A binder to this site on the hemerythrin-like domain-containing protein of Rhizobium giardinii faces a mixed surface. Exposed phenylalanines and methionines lie on helices among acidic side chains, so nonpolar patches must be covered without leaving nearby charges buried and unpaired. All structures and binding outcomes here are computed predictions, and none comes from an assay.

Target sequence: MHERKLTLCSTLEDIADSLPERVERLTCLTVASALLPLLHHAHHLEETIIFPAYDALPDATKAAGTTQRLRIEHVEDECFADELTEILFKIGREGEVANAEMFGFMLRGFFEGTRRHIAFESEHIAPIVRAAFAKAPHEI

Starting nanobody (VHH) sequence: QVQLQESGGGLVQAGGSLRLSCAVSGITVSTAIMYWYRQAPGKQRELVAIILKGGRLQYADSAKGRFTISRDNTKNTVYLQMDNLKPEDTAVYYCNAFRSSTEYWGQGTQVTVSS

In silico complex, binder last:
């Protein structure tokens, strides 16, 4: 899931770099259709499987409140993605970028924030959960 | 009709603080992307801060750690708290709204930071 999110981040960065005169309408429509479904799926998997596994770990192996903060970031990122999707669809359907500076600023805030969120999970969540699963009883 | 009216600008000494206000009518601030631009004489406008409809905040590098954008939905007003002001912050500051592919501008408020 992280790899797919990072691929979308790269596509959003390409869109930001193409504004205003080089923007590709089909790319905007494609990303607009894919962004929220991907985030919903990834966040659901993390919140139903990964975060509960992290929260079940002994206090000595985790930081308090970490998954609560990450759940809040998921809500914020989904809201942000919804706002981006609205603008991306408008560009894709109509070809006109109403405020390229504002939109580029939004795009960069989103993909930079998503990259930081993924990096945090990869550095601080995934290793600890993976280590805990490796210690789980493996009856053969 | 949508109107954005900025206030709170003025002259301040370097290191000081100002709070800009943007009173909005004709749209509800929580239904628009709200943001501040600034423009110094002879320079291109520069986006300073954004507050998204969902409340997420974004800042230009020049504003991070010193400026805070906020929104009061009950007063339909957006704020820009500016701390540790520098002479380079001298500009006209414009409140803006983006809704339904339309951009709305205020008339601007002058901020002057003396050394």
């Amino acid at each position: 899931m992280h790899e797919r999110k990072l691929t979308l981040c790269s596509t959003l960065e390409d869109i930001a770099d193409s504004l205003p005169e080089r923007v590709e309408r089909l790319t905007c429509l494609t990303v607009a259709s894919a962004l929220l479904p991907l985030l919903h799926h990834a966040h659901h998997l993390e919140e139903t499987i990964i975060f509960p596994a992290y929260d079940a770990l002994p206090d000595a192996t985790k930081a308090a409140g970490t998954t609560q903060r990450l759940r809040i970031e998921h809500v914020e990122d989904e809201c942000f993605a919804d706002e981006l999707t609205e603008i991306l669809f408008k560009i894709g359907r109509e070809g006109e970028v109403a405020n390229a500076e504002m939109f580029g600023f939004m795009l960069r805030g989103f993909f930079e924030g998503t990259r930081r969120h993924i990096a945090f999970e990869s550095e601080h969540i995934a290793p600890i959960v993976r280590a805990a699963f490796a210690k789980a009883p493996h009856e053969i | 009709q949508v109107q954005l009216q900025e206030s709170g600008g003025g002259l301040v000494q370097a290191g000081g603080s100002l709070r800009l206000s943007c009173a909005v009518s004709g749209i509800t601030v929580s239904t628009a992307i709200m943001y501040w631009y600034r423009q110094a004489p002879g320079k291109q406008r520069e986006l300073v801060a954004i507050i998204l409809k969902g409340g997420r905040l974004q800042y230009a590098d020049s504003a991070k750690g010193r400026f805070t954008i906020s929104r009061d939905n009950t007063k339909n007003t957006v704020y820009l708290q500016m701390d540790n002001l520098k002479p380079e912050d001298t500009a006209v500051y414009y409140c803006n709204a983006f809704r339904s592919s339309t951009e709305y501008w205020g008339q601007g408020t002058q901020v002057t930071v003396s050394s």

Residues are numbered sequentially along each chain, not by an antibody scheme. Every substitution is in the binder, and each candidate is built on, and compared with, the best design so far, called the working design.

## Candidate 1: L52F

L52, in CDR2, packs against target F80, E83 and M106. The predicted verdict on L52F is strongly detrimental. No reliable bound arrangement emerges, which suggests that a rigid aromatic ring does not fit the space leucine fills.

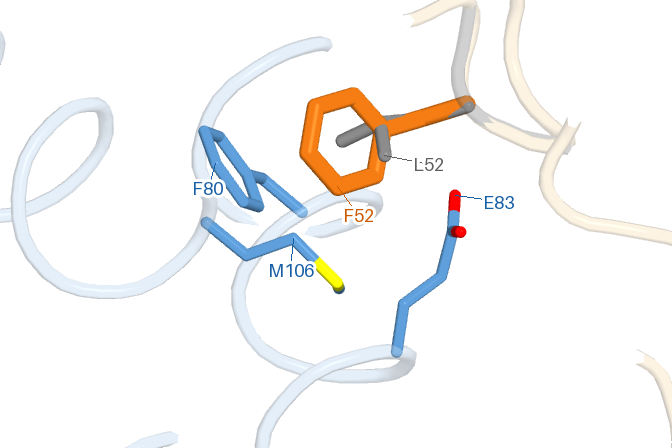
L52F laid onto the earlier design's pose near target F80, E83 and M106, with the old side chain gray, the new one orange and target residues blue. Only one of the repeated predictions is pictured each time, with dashes for its possible hydrogen bonds; the text counts only contacts that most of the models share.

## Candidate 2: G54A

G54, in CDR2, forms a backbone hydrogen bond to target E83. Predicted binding after G54A is better than that of the working design. Alanine keeps the bond and adds contact with target C79, so its methyl group probably covers a little more surface and may also stiffen the loop. G54A is carried forward.

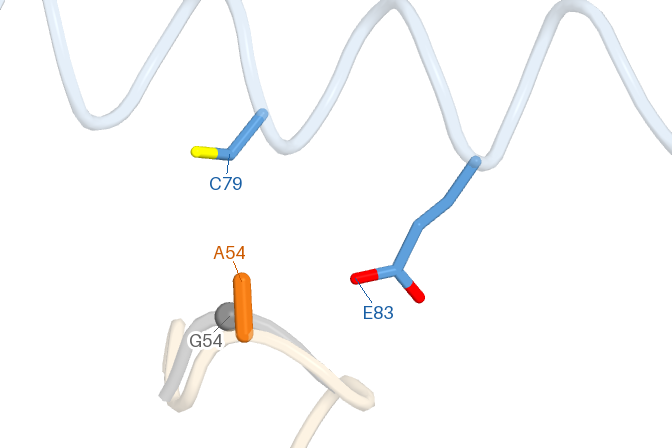
G54A beside target C79 and E83.

## Candidate 3: F98T

Binder F98, in CDR3, rests against target I87, A98, N99 and M102. In the F98T variant, modelled recognition of the target is far poorer than in the working design. The complex can no longer be placed with confidence; threonine is probably too small to span this largely nonpolar patch.

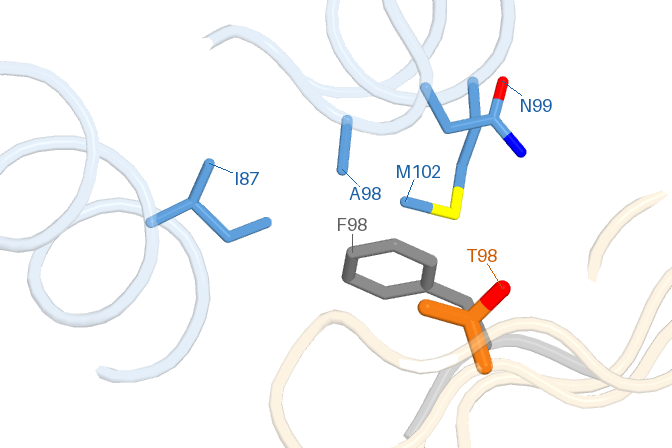
F98T with target I87, A98, N99 and M102.

## Candidate 4: Y59L

Y59, in CDR2, only grazes target F105. The Y59L form is predicted to perform on a par with the working design and is not retained. Leucine is equally peripheral, which likely explains the indifference, although the hydrogen bond from binder Y37 to target N99 disappears.

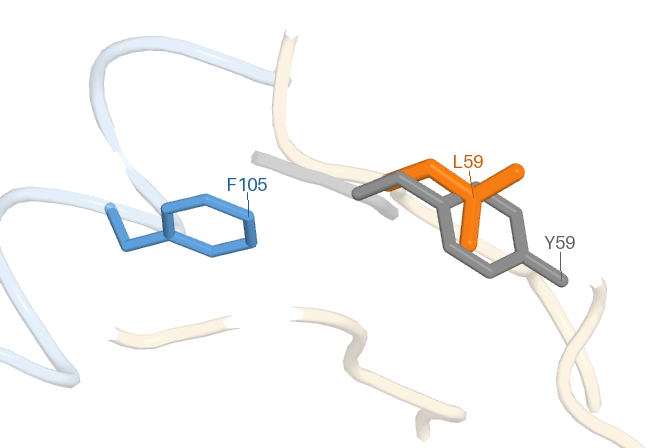
Y59L near target F105.

## Candidate 5: K53H

K53, in CDR2, packs against target E83, hydrogen-bonds to it through the backbone and forms a salt bridge with target E86. K53H sharply worsens predicted binding. With no dependable model of the complex, the cause is an inference: histidine is shorter and mostly uncharged at neutral pH, a poor replacement for lysine beside two glutamates.

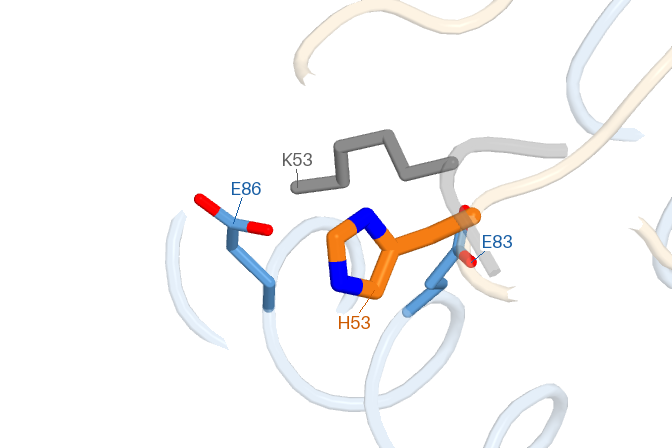
K53H laid onto the earlier design's pose near target E83 and E86.

## Candidate 6: Q58N

Q58, in CDR2, lies against target F105 and hydrogen-bonds to its backbone. Relative to the working design, Q58N is expected to be highly detrimental. Asparagine keeps both interactions despite being a methylene shorter, so the contacts do not explain the drop.

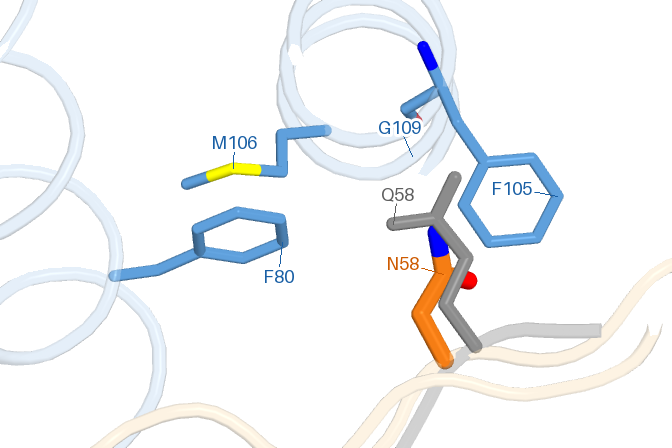
Q58N with target F80, F105, M106 and G109.

## Candidate 7: Q58L

Q58L replaces the same glutamine, with its packing and hydrogen bond at target F105. The computed verdict is beneficial. Leucine gives up the bond but packs against target F80, F105 and M106, and this greasy cluster plausibly suits a hydrocarbon better than an amide. Elsewhere, binder R56 gains a hydrogen bond to the backbone of target E76, while binder R45 loses a salt bridge with target E101 and binder L47 loses contact with target M102. Q58L joins G54A in the working design.

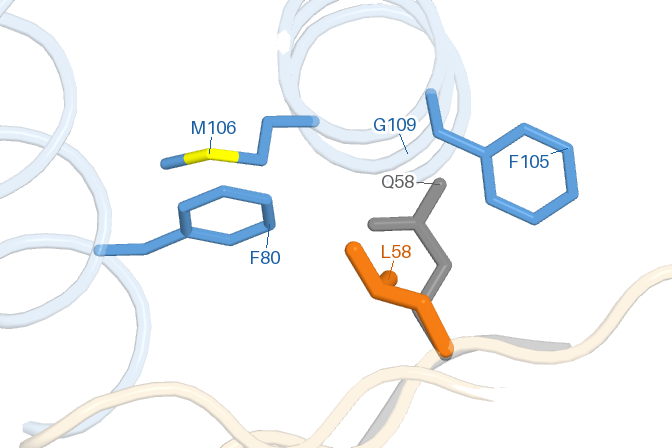
Q58L with target F80, F105, M106 and G109.

## Candidate 8: Y59W

Y59 still makes only glancing contact with target F105. Predicted binding after Y59W matches that of the working design, which stays unchanged. The larger ring remains at the margin and apparently finds no useful surface to cover.

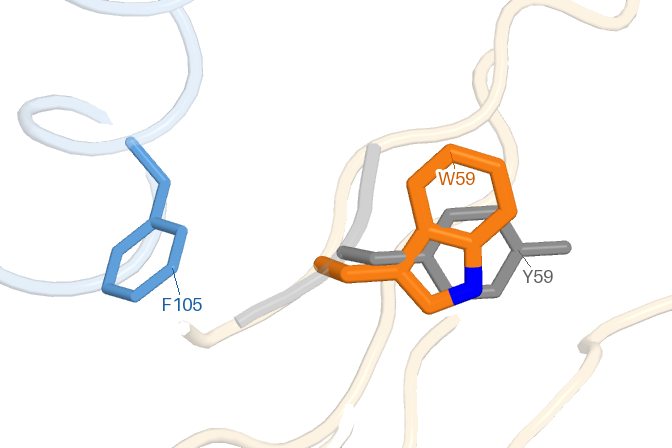
Y59W near target F105.

## Candidate 9: Y59R

Y59R puts a positive charge in place of the tyrosine that skims target F105. Modelled recognition is about equal to that of the working design, and tyrosine stays. Arginine also just brushes that residue and gains no acidic partner, suggesting that side-chain chemistry here counts for little.

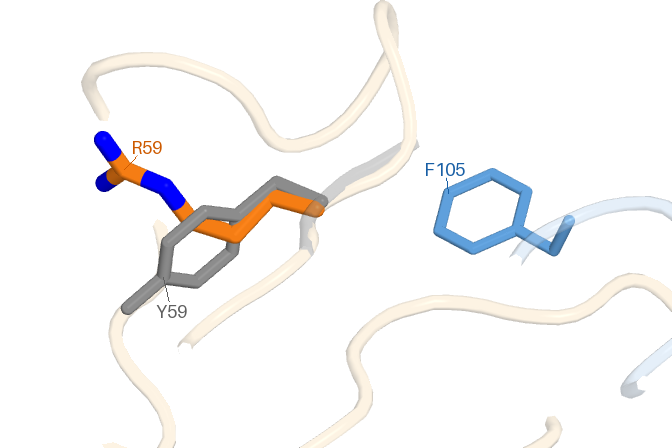
Y59R near target F105.

## Candidate 10: R56W

R56, in CDR2, packs against target E76 and F80, hydrogen-bonds to the E76 backbone and forms a salt bridge with target D77. The R56W form is predicted to perform far worse than the working design. Tryptophan keeps the packing but neither polar interaction. Its broad, rigid ring may sit poorly here, and this candidate alone cannot separate shape from lost charge.

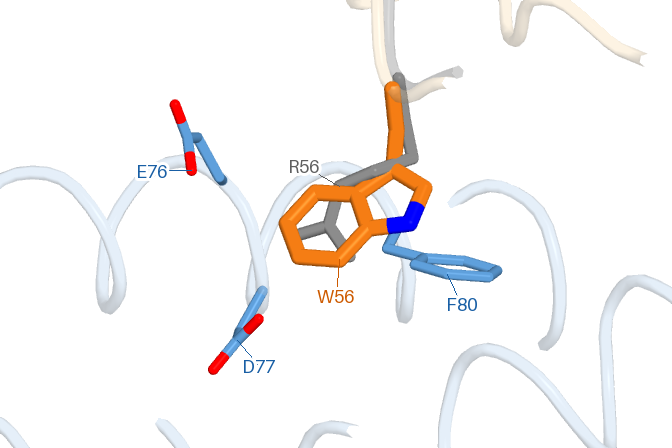
R56W with target E76, D77 and F80.

## Candidate 11: F98R

F98R exchanges the binder ring that covers target I87, A98, N99 and M102 for a long, charged chain. It worsens predicted binding. Arginine reaches target M102 and hydrogen-bonds to the backbone of target A98, but no longer packs against I87, A98 or N99. Its length may explain why it fares less badly than threonine, yet neither seems to replace the broad nonpolar face.

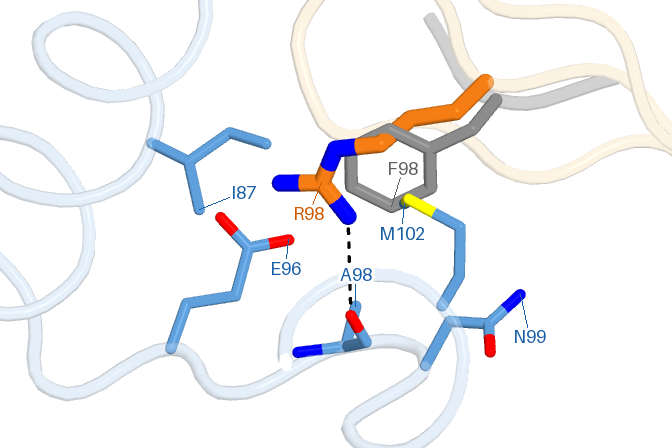
F98R with target I87, E96, A98, N99 and M102.

## Candidate 12: Y35D

Y35, in CDR1, hydrogen-bonds to target N99 and packs against target M102. Relative to the working design, Y35D is expected to be beneficial. Aspartate keeps only the M102 contact, and binder Y37 loses its hydrogen bond and packing with target E101. These losses do not account for a gain, though removing the bulky ring may relieve crowding. Y35D is carried forward.

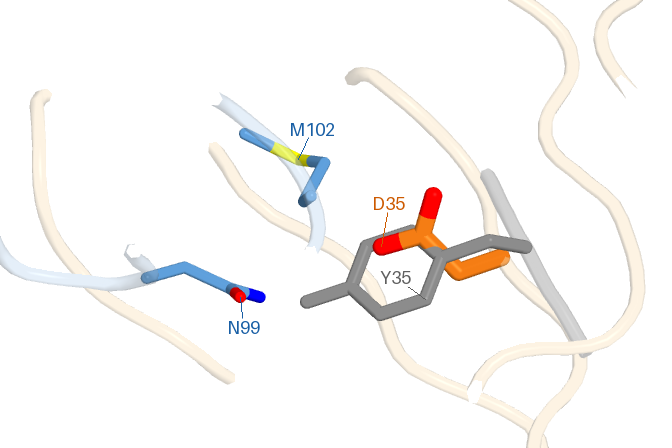
Y35D beside target N99 and M102.

## Candidate 13: A54Y

A54 touches target C79 and retains the backbone hydrogen bond to target E83. The predicted effect of A54Y is inconsequential, so alanine stays. Tyrosine keeps both interactions and extends to target E76 and F80. That gain may be cancelled nearby, where binder L52 stops packing against target E83, binder L58 leaves target F80 and binder R56 loses its salt bridge with target D77.

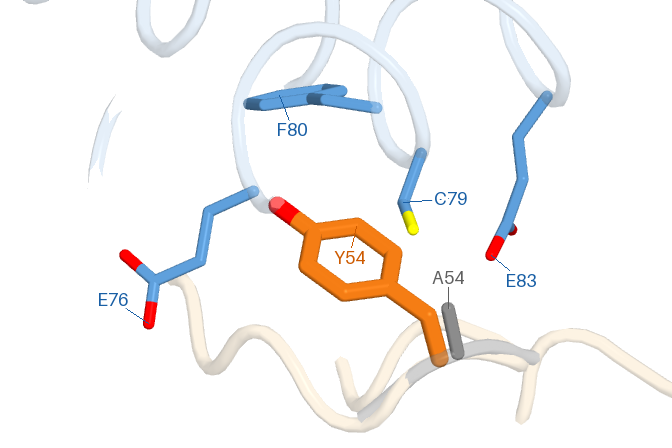
A54Y with target E76, C79, F80 and E83.

## Candidate 14: R56I

In the current working design, R56 pairs with target D77 and packs against target F80. Predicted binding after R56I is about level with that of the working design, and arginine is kept. Isoleucine lacks the salt bridge but packs against target C79 and F80. The charge thus appears replaceable by compact nonpolar contact, which points toward shape as the difficulty with tryptophan, although that comparison predates Y35D.

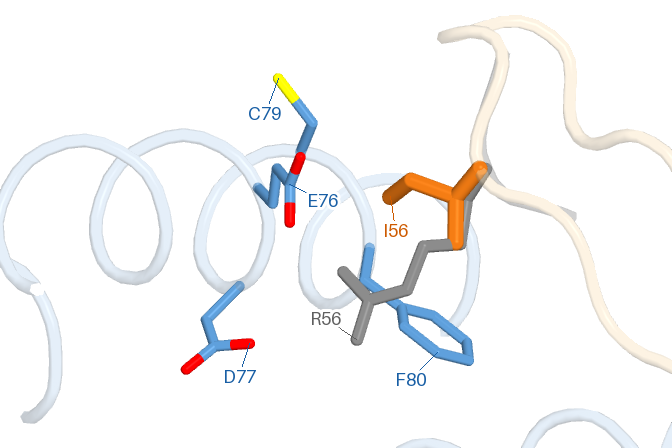
R56I with target E76, D77, C79 and F80.

## Candidate 15: D35G

D35 packs against target M102. In the D35G variant, modelled recognition is about equal to that of the working design, so aspartate remains. Glycine makes no persistent target contact, while binder L47 gains contact with target M102 and binder L58 with target F105. The earlier benefit therefore probably comes from removing tyrosine rather than adding a negative charge.

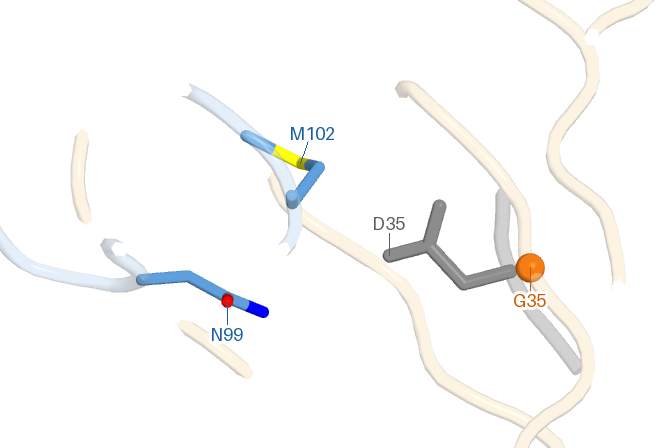
D35G near target N99 and M102.

## The final design and what the target favors

The best design overall is Y35D+G54A+Q58L. It is predicted to bind far better than the starting nanobody, with a confidently modelled interface.

Final sequence: QVQLQESGGGLVQAGGSLRLSCAVSGITVSTAIMDWYRQAPGKQRELVAIILKAGRLLYADSAKGRFTISRDNTKNTVYLQMDNLKPEDTAVYYCNAFRSSTEYWGQGTQVTVSS

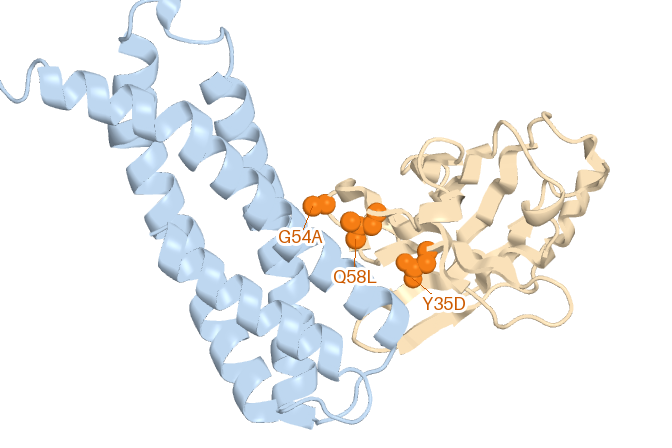
The final complex, with the target pale blue, the binder pale orange and side chains that differ from the start as orange spheres.

The predictions favor aliphatic cover for the target's F80, M102, F105 and M106 surface. Binder L52 and L58 supply it alongside I33, L47, I50 and A60, which are not varied here. Phenylalanine at 52 and asparagine at 58 are strongly disfavored. Binder position 98 does best with phenylalanine across target I87, A98, N99 and M102, and worse with threonine or arginine.

Along the acidic edge, the models favor lysine over histidine at binder 53, paired with target E86, and keep backbone hydrogen bonds from binder 53 and 54 to target E83. Alanine suffices at 54, where tyrosine adds no net benefit. Position 56 accepts arginine or isoleucine, but tryptophan is best avoided. Binder Y37 and E103, also not varied, hydrogen-bond to target N99. Nearby, the predictions favor a small residue over tyrosine at binder 35, whereas position 59 tolerates every replacement tried and gains from none.